# Substitutions in a minibinder against an archaeal amidohydrolase-related protein

The target is an amidohydrolase-related domain-containing protein from Candidatus Lokiarchaeota archaeon.

Target sequence: MDKFGIDKSVIVSYNIKTAYGITLVTNDDIANLIKLHPNRLIGFAGIDPPASDAMEQLEYAISSLNLKGVKLVPPAQKFDISDKKYNPLWRKMVDNNVPLWTHGGHQESTGGAIAKYGHPLLIDEMAMRNEDLTIIIGHMGVPWFWDTFSVVVRHPNVYADISAHPDISRIDNFY

Starting binder: EIIFDENFLKSYDDVDGLLLDVQDVFRDDKGKLKADVVIIYIKNGEVEAESYLASRDKKNRLILEKR

Folding the sequences together gives this model.
């Protein structure tokens, strides 16, 4: 049901600079690719909310790089998406009609991702305060699949992305 | 080795939609930066997924290795 896959290709960045001191496939990398085919390619920026310059990152991504969405991975970025201190970021995204694609559910990485930050109920709290923000929960919030459905039903601005994650097939094989 | 550039993306010109998702960034056991990349697309009405490992080469270009 995700309209991203109909006539446009979406390329998504990933920013864990604050949590791990690393970045790869930066927003500039994404922007360089999409500007060759701007009518067919949409870029989602990786924003690092715990960083002291997170607002500057967002403004640069939207205004200078012309990126059209934001990808977050709270377990890997080690932040609580429901914390009110991040509300200015959400308001900036709303003002610019920028949807949020957030990783819901645990991160299977053994590198120290904090699984609880992927719990759908944290997204529920943030969505209650930001009814005008479009929010997409990645990978159906596995392992909290039913909790994710609850959040989607409770909030008309929240969607779940059912696109395959490679590890979902392992779960199916166990059952 | 595939260079992650416009030519690589053109190899998907015949699909109905494409999502390129960077799912994790980490250092391998030799300390080199790597990223897990999944490409999801629709071809002939079917959803397909391909997994890649991204890194940078000596010229600082993003390269992909199919997994």
């Amino acid at each position: 049901m995700d309209k991203f896959g109909i006539d446009k290709s979406v390329i998504v960045s990933y920013n864990i600079k604050t949590a791990y001191g690393i970045t790869l496939v930066t927003n500039d990398d994404i922007a360089n690719l999409i500007k060759l085919h701007p009518n067919r390619l949409i870029g989602f920026a990786g924003i690092d909310p715990p960083a002291s310059d997170a607002m500057e990152q967002l403004e640069y991504a939207i205004s200078s790089l012309n990126l059209k969405g934001v990808k977050l991975v709270p377990p890997a970025q080690k932040f609580d998406i429901s914390d009110k201190k991040y509300n200015p970021l959400w308001r900036k995204m709303v003002d610019n009609n920028v949807p949020l694609w957030t990783h819901g559910g645990h991160q299977e990485s053994t590198g120290g991702a904090i699984a609880k930050y992927g719990h759908p109920l944290l997204i529920d709290e943030m969505a209650m305060r930001n009814e005008d923000l479009t929010i997409i929960i990645g990978h159906m919030g596995v392992p909290w699949f039913w909790d994710t459905f609850s959040v989607v039903v409770r909030h008309p601005n929240v969607y779940a992305d059912i696109s395959a994650h490679p590890d979902i097939s392992r779960i199916d094989n166990f059952y | 080795e595939i260079i992650f550039d416009e030519n690589f993306l053109k190899s998907y010109d015949d699909v109905d939609g494409l999502l390129l998702d960077v799912q994790d960034v980490f250092r391998d056991d030799k300390g080199k930066l790597k990223a897990d990349v999944v490409i999801i697309y629709i071809k002939n009405g079917e959803v397909e997924a391909e997994s890649y490992l991204a890194s940078r080469d000596k010229k600082n270009r993003l390269i992909l290795e199919k997994r």

Every structure and effect here is a prediction, and none comes from measurement.

Mutant 1. The binder changes glycine 17 to alanine, arginine 27 to lysine and leucine 62 to asparagine. The first two only graze the target, while Leu62 rests against its Leu24, Val25 and Asp29. The predicted effect is negative, and no reliable binding pose emerges. Polar asparagine may suit that largely greasy patch poorly.

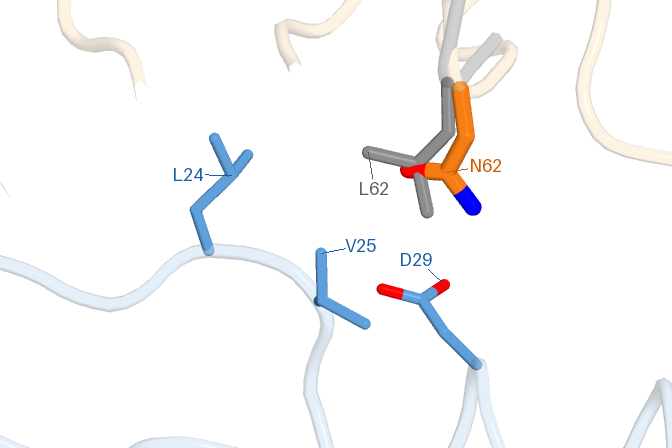
Leucine 62 to asparagine, overlaid on the earlier pose near target Leu24, Val25 and Asp29, with the old side chain gray, the new orange and the target blue. These views use one predicted model apiece and draw its polar contacts as dashes; the text counts only contacts that most of the models share.

Mutant 2. Still on the starting binder, glutamate 6 goes to histidine, aspartate 24 to leucine and arginine 56 to isoleucine. Glu6 hydrogen-bonds to target His37, Asp24 makes little contact, and Arg56 forms a salt bridge with target Asp29. The prediction is negative, with the pose uncertain. Isoleucine cannot pair with aspartate, which could contribute.

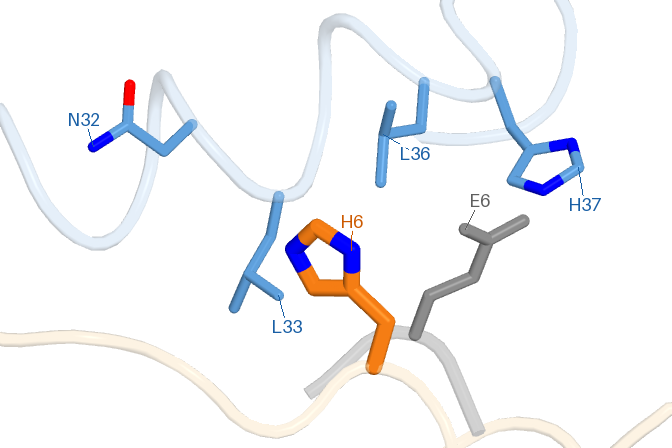
Glutamate 6 to histidine, overlaid on the earlier pose near target Leu36 and His37.

Mutant 3. The substitutions are leucine 18 to tyrosine, valine 25 to leucine and isoleucine 42 to leucine. Leu18 lies against target Ser9, Val25 meets target Tyr14, Ile22 and Leu24, and Ile42 has no lasting contact. Their predicted effect is negative. Without a dependable pose, crowding by the larger side chains is only a guess.

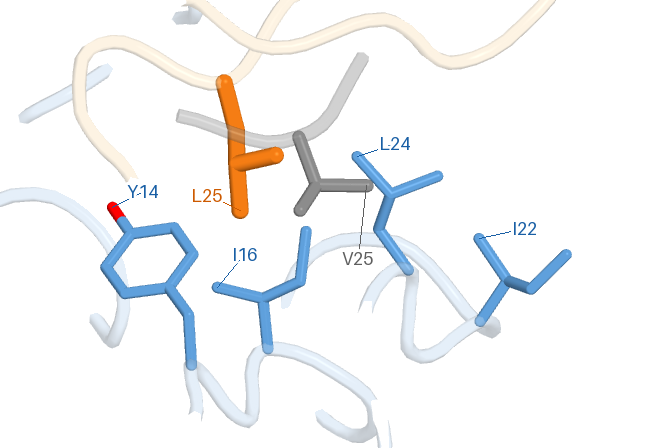
Valine 25 to leucine, with target Tyr14, Ile22 and Leu24.

Mutant 4. This one takes aspartate 21 to asparagine, glutamine 23 to glutamate and leucine 62 to methionine. Asp21 pairs with target Lys71, Gln23 has a backbone hydrogen bond to target Gln107, and Leu62 sits by target Leu24, Val25 and Asp29. The effect is predicted to be negative, and the binder's placement is unclear. Losing the charge opposite Lys71 is one plausible cause.

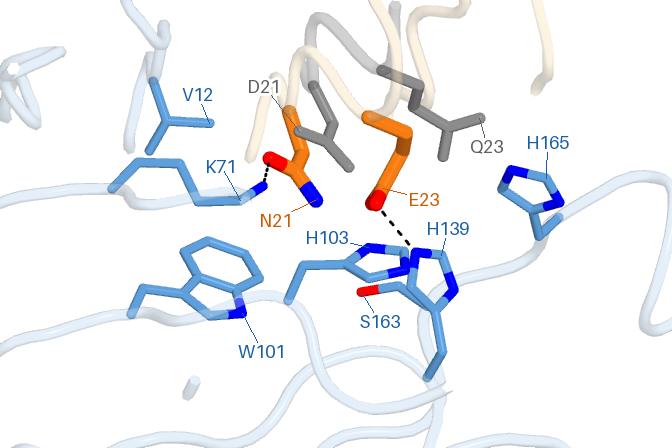
Glutamine 23 to glutamate and aspartate 21 to asparagine, with target Lys71, Trp101 and His139.

Mutant 5. Here the substitutions are serine 11 to alanine and leucine 20 to phenylalanine. Ser11 has no steady partner. Leu20 touches target Ile11 and pairs its backbone with target Val10 and Val12. The predicted effect is strongly positive, and this becomes the working design. Phe20 keeps those contacts and also reaches target Val25, while binder Phe8 and Leu9 gain contacts with target Leu33 and Leu36, respectively. The ring probably fills hydrophobic space better, though Ala11, a good helix former, may help too.

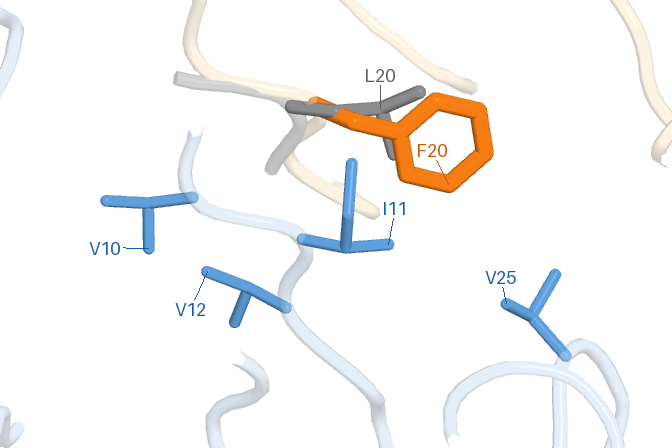
Leucine 20 to phenylalanine, with target Val10, Ile11, Val12 and Val25.

Mutant 6. In the binder's helix, we have glutamate 6 to leucine and phenylalanine 8 to leucine. The old residues hydrogen-bond to target His37 and lean on target Leu33, respectively. A large negative effect is predicted, with no trustworthy pose. Leucine offers neither a hydrogen-bonding side chain nor a broad ring, and either loss could matter.

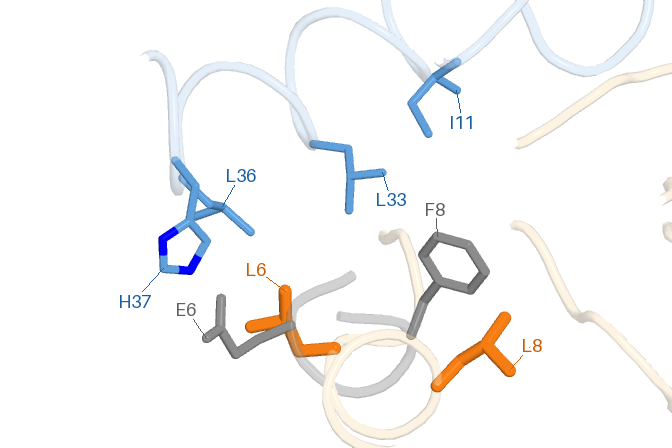
Glutamate 6 and phenylalanine 8 to leucine, overlaid on the earlier pose near target Leu33 and His37.

Mutant 7. Glutamate 6 changes to aspartate, aspartate 21 to valine and valine 25 to leucine. Their target partners are, in turn, His37, Lys71, and Tyr14 with residues 22 to 24. The prediction is strongly negative and leaves the pose unresolved. Removing the Lys71 salt bridge and enlarging residue 25 are both suspects again.

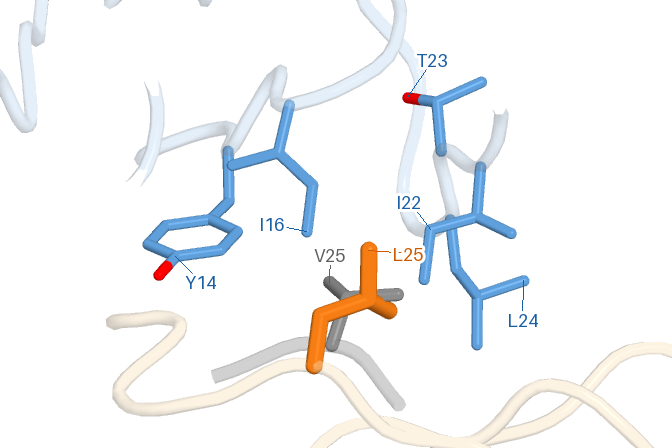
Valine 25 to leucine, overlaid on the earlier pose near target Tyr14, Ile22, Thr23 and Leu24.

Mutant 8. This pairs aspartate 16 to glutamate with valine 37 to glycine. Asp16 brushes target Ile6 and Asp7, and Val37 has no regular target contact. The predicted effect is sharply negative. Neither new residue holds the target, and binder Val25 loses target Ile22 and Leu24. Flexible glycine may weaken the binder's sheet, but the contacts do not settle the cause.

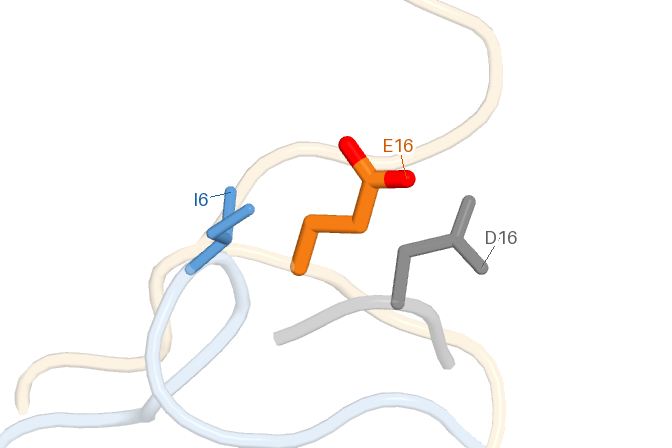
Aspartate 16 to glutamate, with target Ile6.

Mutant 9. Leucine 18 goes to histidine and glutamine 23 to asparagine. Leu18 touches target Ser9 and makes backbone hydrogen bonds to Ser9 and Val10, whereas Gln23 now only skims the target. Together they have a negative predicted effect. Yet His18 adds a hydrogen bond to Ser9, and Asn23 makes a backbone bond to target Gln107. The contacts do not explain the result, and extra hydrogen bonds evidently guarantee nothing.

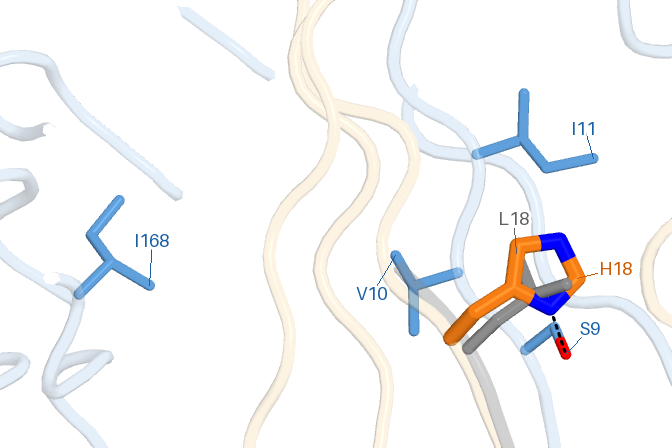
Leucine 18 to histidine, with target Ser9, Val10 and Ile11.

Mutant 10. The binder changes glutamine 23 to proline and arginine 56 to aspartate. Gln23 sits loosely by target Tyr14, Gln107 and His139, while Arg56 lies on target Leu24 and pairs with Asp29. The predicted effect is heavily negative, and no credible pose appears. Aspartate would put like charges together, and proline could distort the strand.

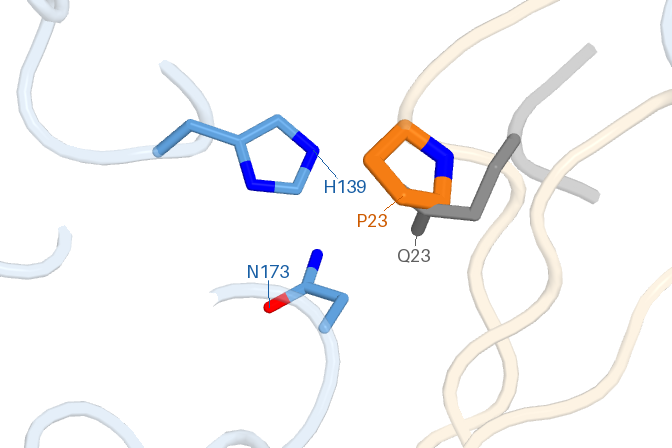
Glutamine 23 to proline, with target His139 and Asn173.

Mutant 11. The substitutions are valine 25 to alanine, isoleucine 40 to threonine and glutamate 50 to aspartate. Val25 contacts target Tyr14 and residues 22 to 24, Ile40 meets target His165, and Glu50 has no stable partner. A positive effect is predicted, making this the working design. Ala25 keeps only Tyr14, Thr40 touches target Ala164, and binder Asp21 gains target Trp101. Considering both leucine mutants, position 25 may prefer a small side chain, although no mutant tests it alone.

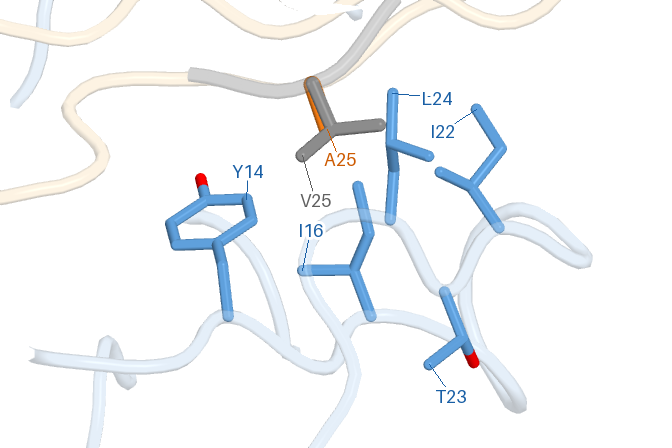
Valine 25 to alanine, with target Tyr14, Ile22, Thr23 and Leu24.

Mutant 12. This combines leucine 9 to lysine, aspartate 21 to methionine and valine 22 to leucine. On the target, Leu9 nestles among Leu33, Leu36 and Leu41, Asp21 engages Lys71 and Trp101, and Val22 touches Tyr14 and Val25. The prediction is strongly negative. The pose shifts, Lys9 loses Leu33 and Leu36, the Lys71 salt bridge disappears, and Leu22 finds no steady contact. A charge facing leucines and an unpaired target lysine both look costly.

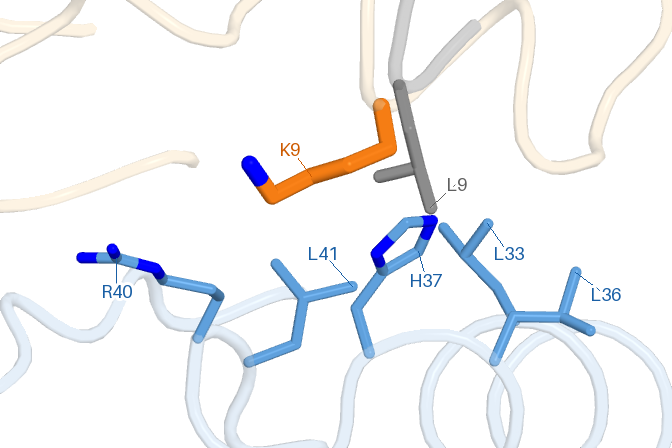
Leucine 9 to lysine, with target Leu33, Leu36, His37 and Leu41.

Mutant 13. Leucine 18 changes to isoleucine and phenylalanine 20 to tyrosine. Both pair with the target's strand, Leu18 resting on its Ser9 and Phe20 on its Ile11 and Val25. The predicted effect is negative, and large. Both positions keep their contacts, so the cause is not apparent there. Tyrosine's hydroxyl may be unwelcome in hydrophobic surroundings, or the branching of isoleucine may fit poorly.

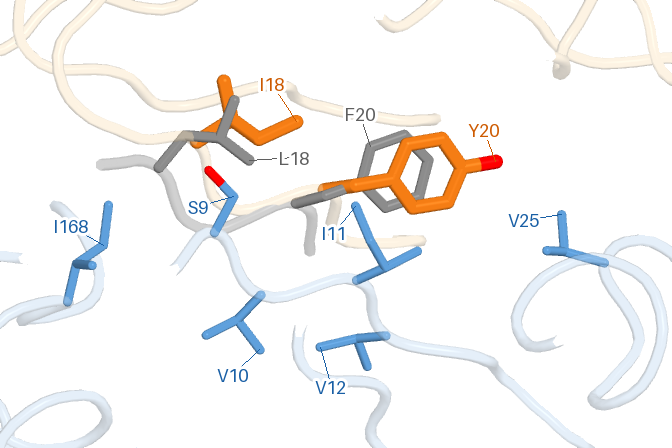
Phenylalanine 20 to tyrosine and leucine 18 to isoleucine, with target Ser9, Ile11 and Val25.

Mutant 14. Here phenylalanine 20 goes to isoleucine, serine 55 to valine and leucine 62 to isoleucine. Phe20 covers target Ile11 and Val25, Ser55 grazes target Leu24, and Leu62 meets target Leu24, Val25 and Asp29. A strongly negative effect is predicted. Ile20 no longer reaches Val25, Ile62 loses Leu24, and two helix contacts gained in mutant 5 vanish. Shape seems to matter as well as hydrophobicity.

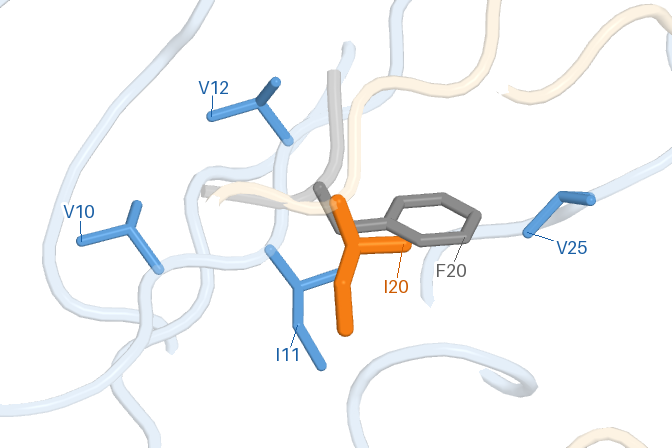
Phenylalanine 20 to isoleucine, with target Ile11 and Val25.

Mutant 15. This takes glutamine 23 to methionine, asparagine 44 to alanine and arginine 56 to glutamine. Of the three, only Arg56 makes firm contacts, with target Leu24 and Asp29. The predicted effect is strongly negative, and the pose is undetermined. As in mutants 2 and 10, losing the positive charge opposite Asp29 is a likely contributor.

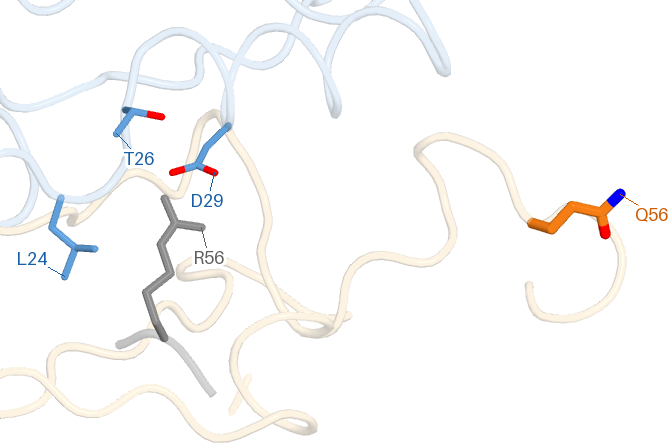
Arginine 56 to glutamine, overlaid on the earlier pose near target Leu24, Thr26 and Asp29.

Mutant 16. The substitutions are glutamine 23 to glutamate and lysine 59 to aspartate. Gln23 lightly touches target Tyr14 and Gln107, and Lys59 has no consistent partner. The predicted effect is positive, and both join the working design. Glu23 makes a backbone hydrogen bond to Gln107, and binder Asp24 gains a hydrogen bond to target Thr110. These may steady the strand, though Asp59 could also contribute. Glu23 appeared in mutant 4 too, so its value seems to depend on the accompanying residues.

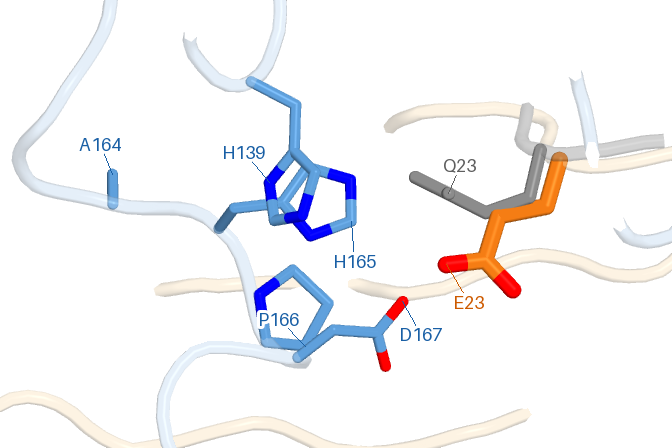
Glutamine 23 to glutamate, with target His139, His165 and Asp167.

The best design overall is mutant 16, which also carries the substitutions of mutants 5 and 11. It is predicted to be far better than the starting binder, with a confidently modelled interface.

Final binder: EIIFDENFLKAYDDVDGLLFDVEDAFRDDKGKLKADVVITYIKNGEVEADSYLASRDKDNRLILEKR

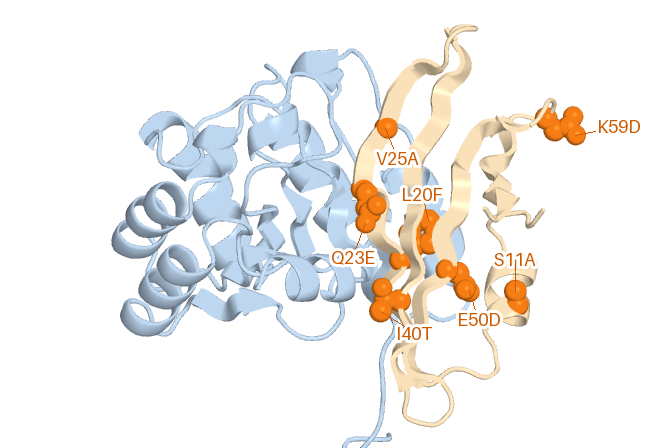
The final complex, with the target pale blue, the binder pale orange and the substituted side chains as orange spheres.

The predictions favor a binder strand whose residues 18 and 20 pair with the target's backbone at Val10 and Val12. Leucine suits position 18, and phenylalanine at 20 spans target Ile11 and Val25. Binder Leu19 covers target Val10 and Trp101, while Val22 and a small residue at 25 meet target Tyr14. Around this strand, hydrophobic Phe4, Phe8 and Leu9 cover the target's helix at Leu33, and Leu62 lies on target Leu24 and Val25. Two salt bridges appear worth keeping: binder Asp21 with target Lys71, and binder Arg56 with target Asp29.

Because every mutant combines substitutions, these preferences are inferences. On that footing, the predictions argue against removing either charge, placing lysine at 9, using tyrosine or isoleucine at 20, enlarging residue 25, or putting proline or glycine into the binder's strands.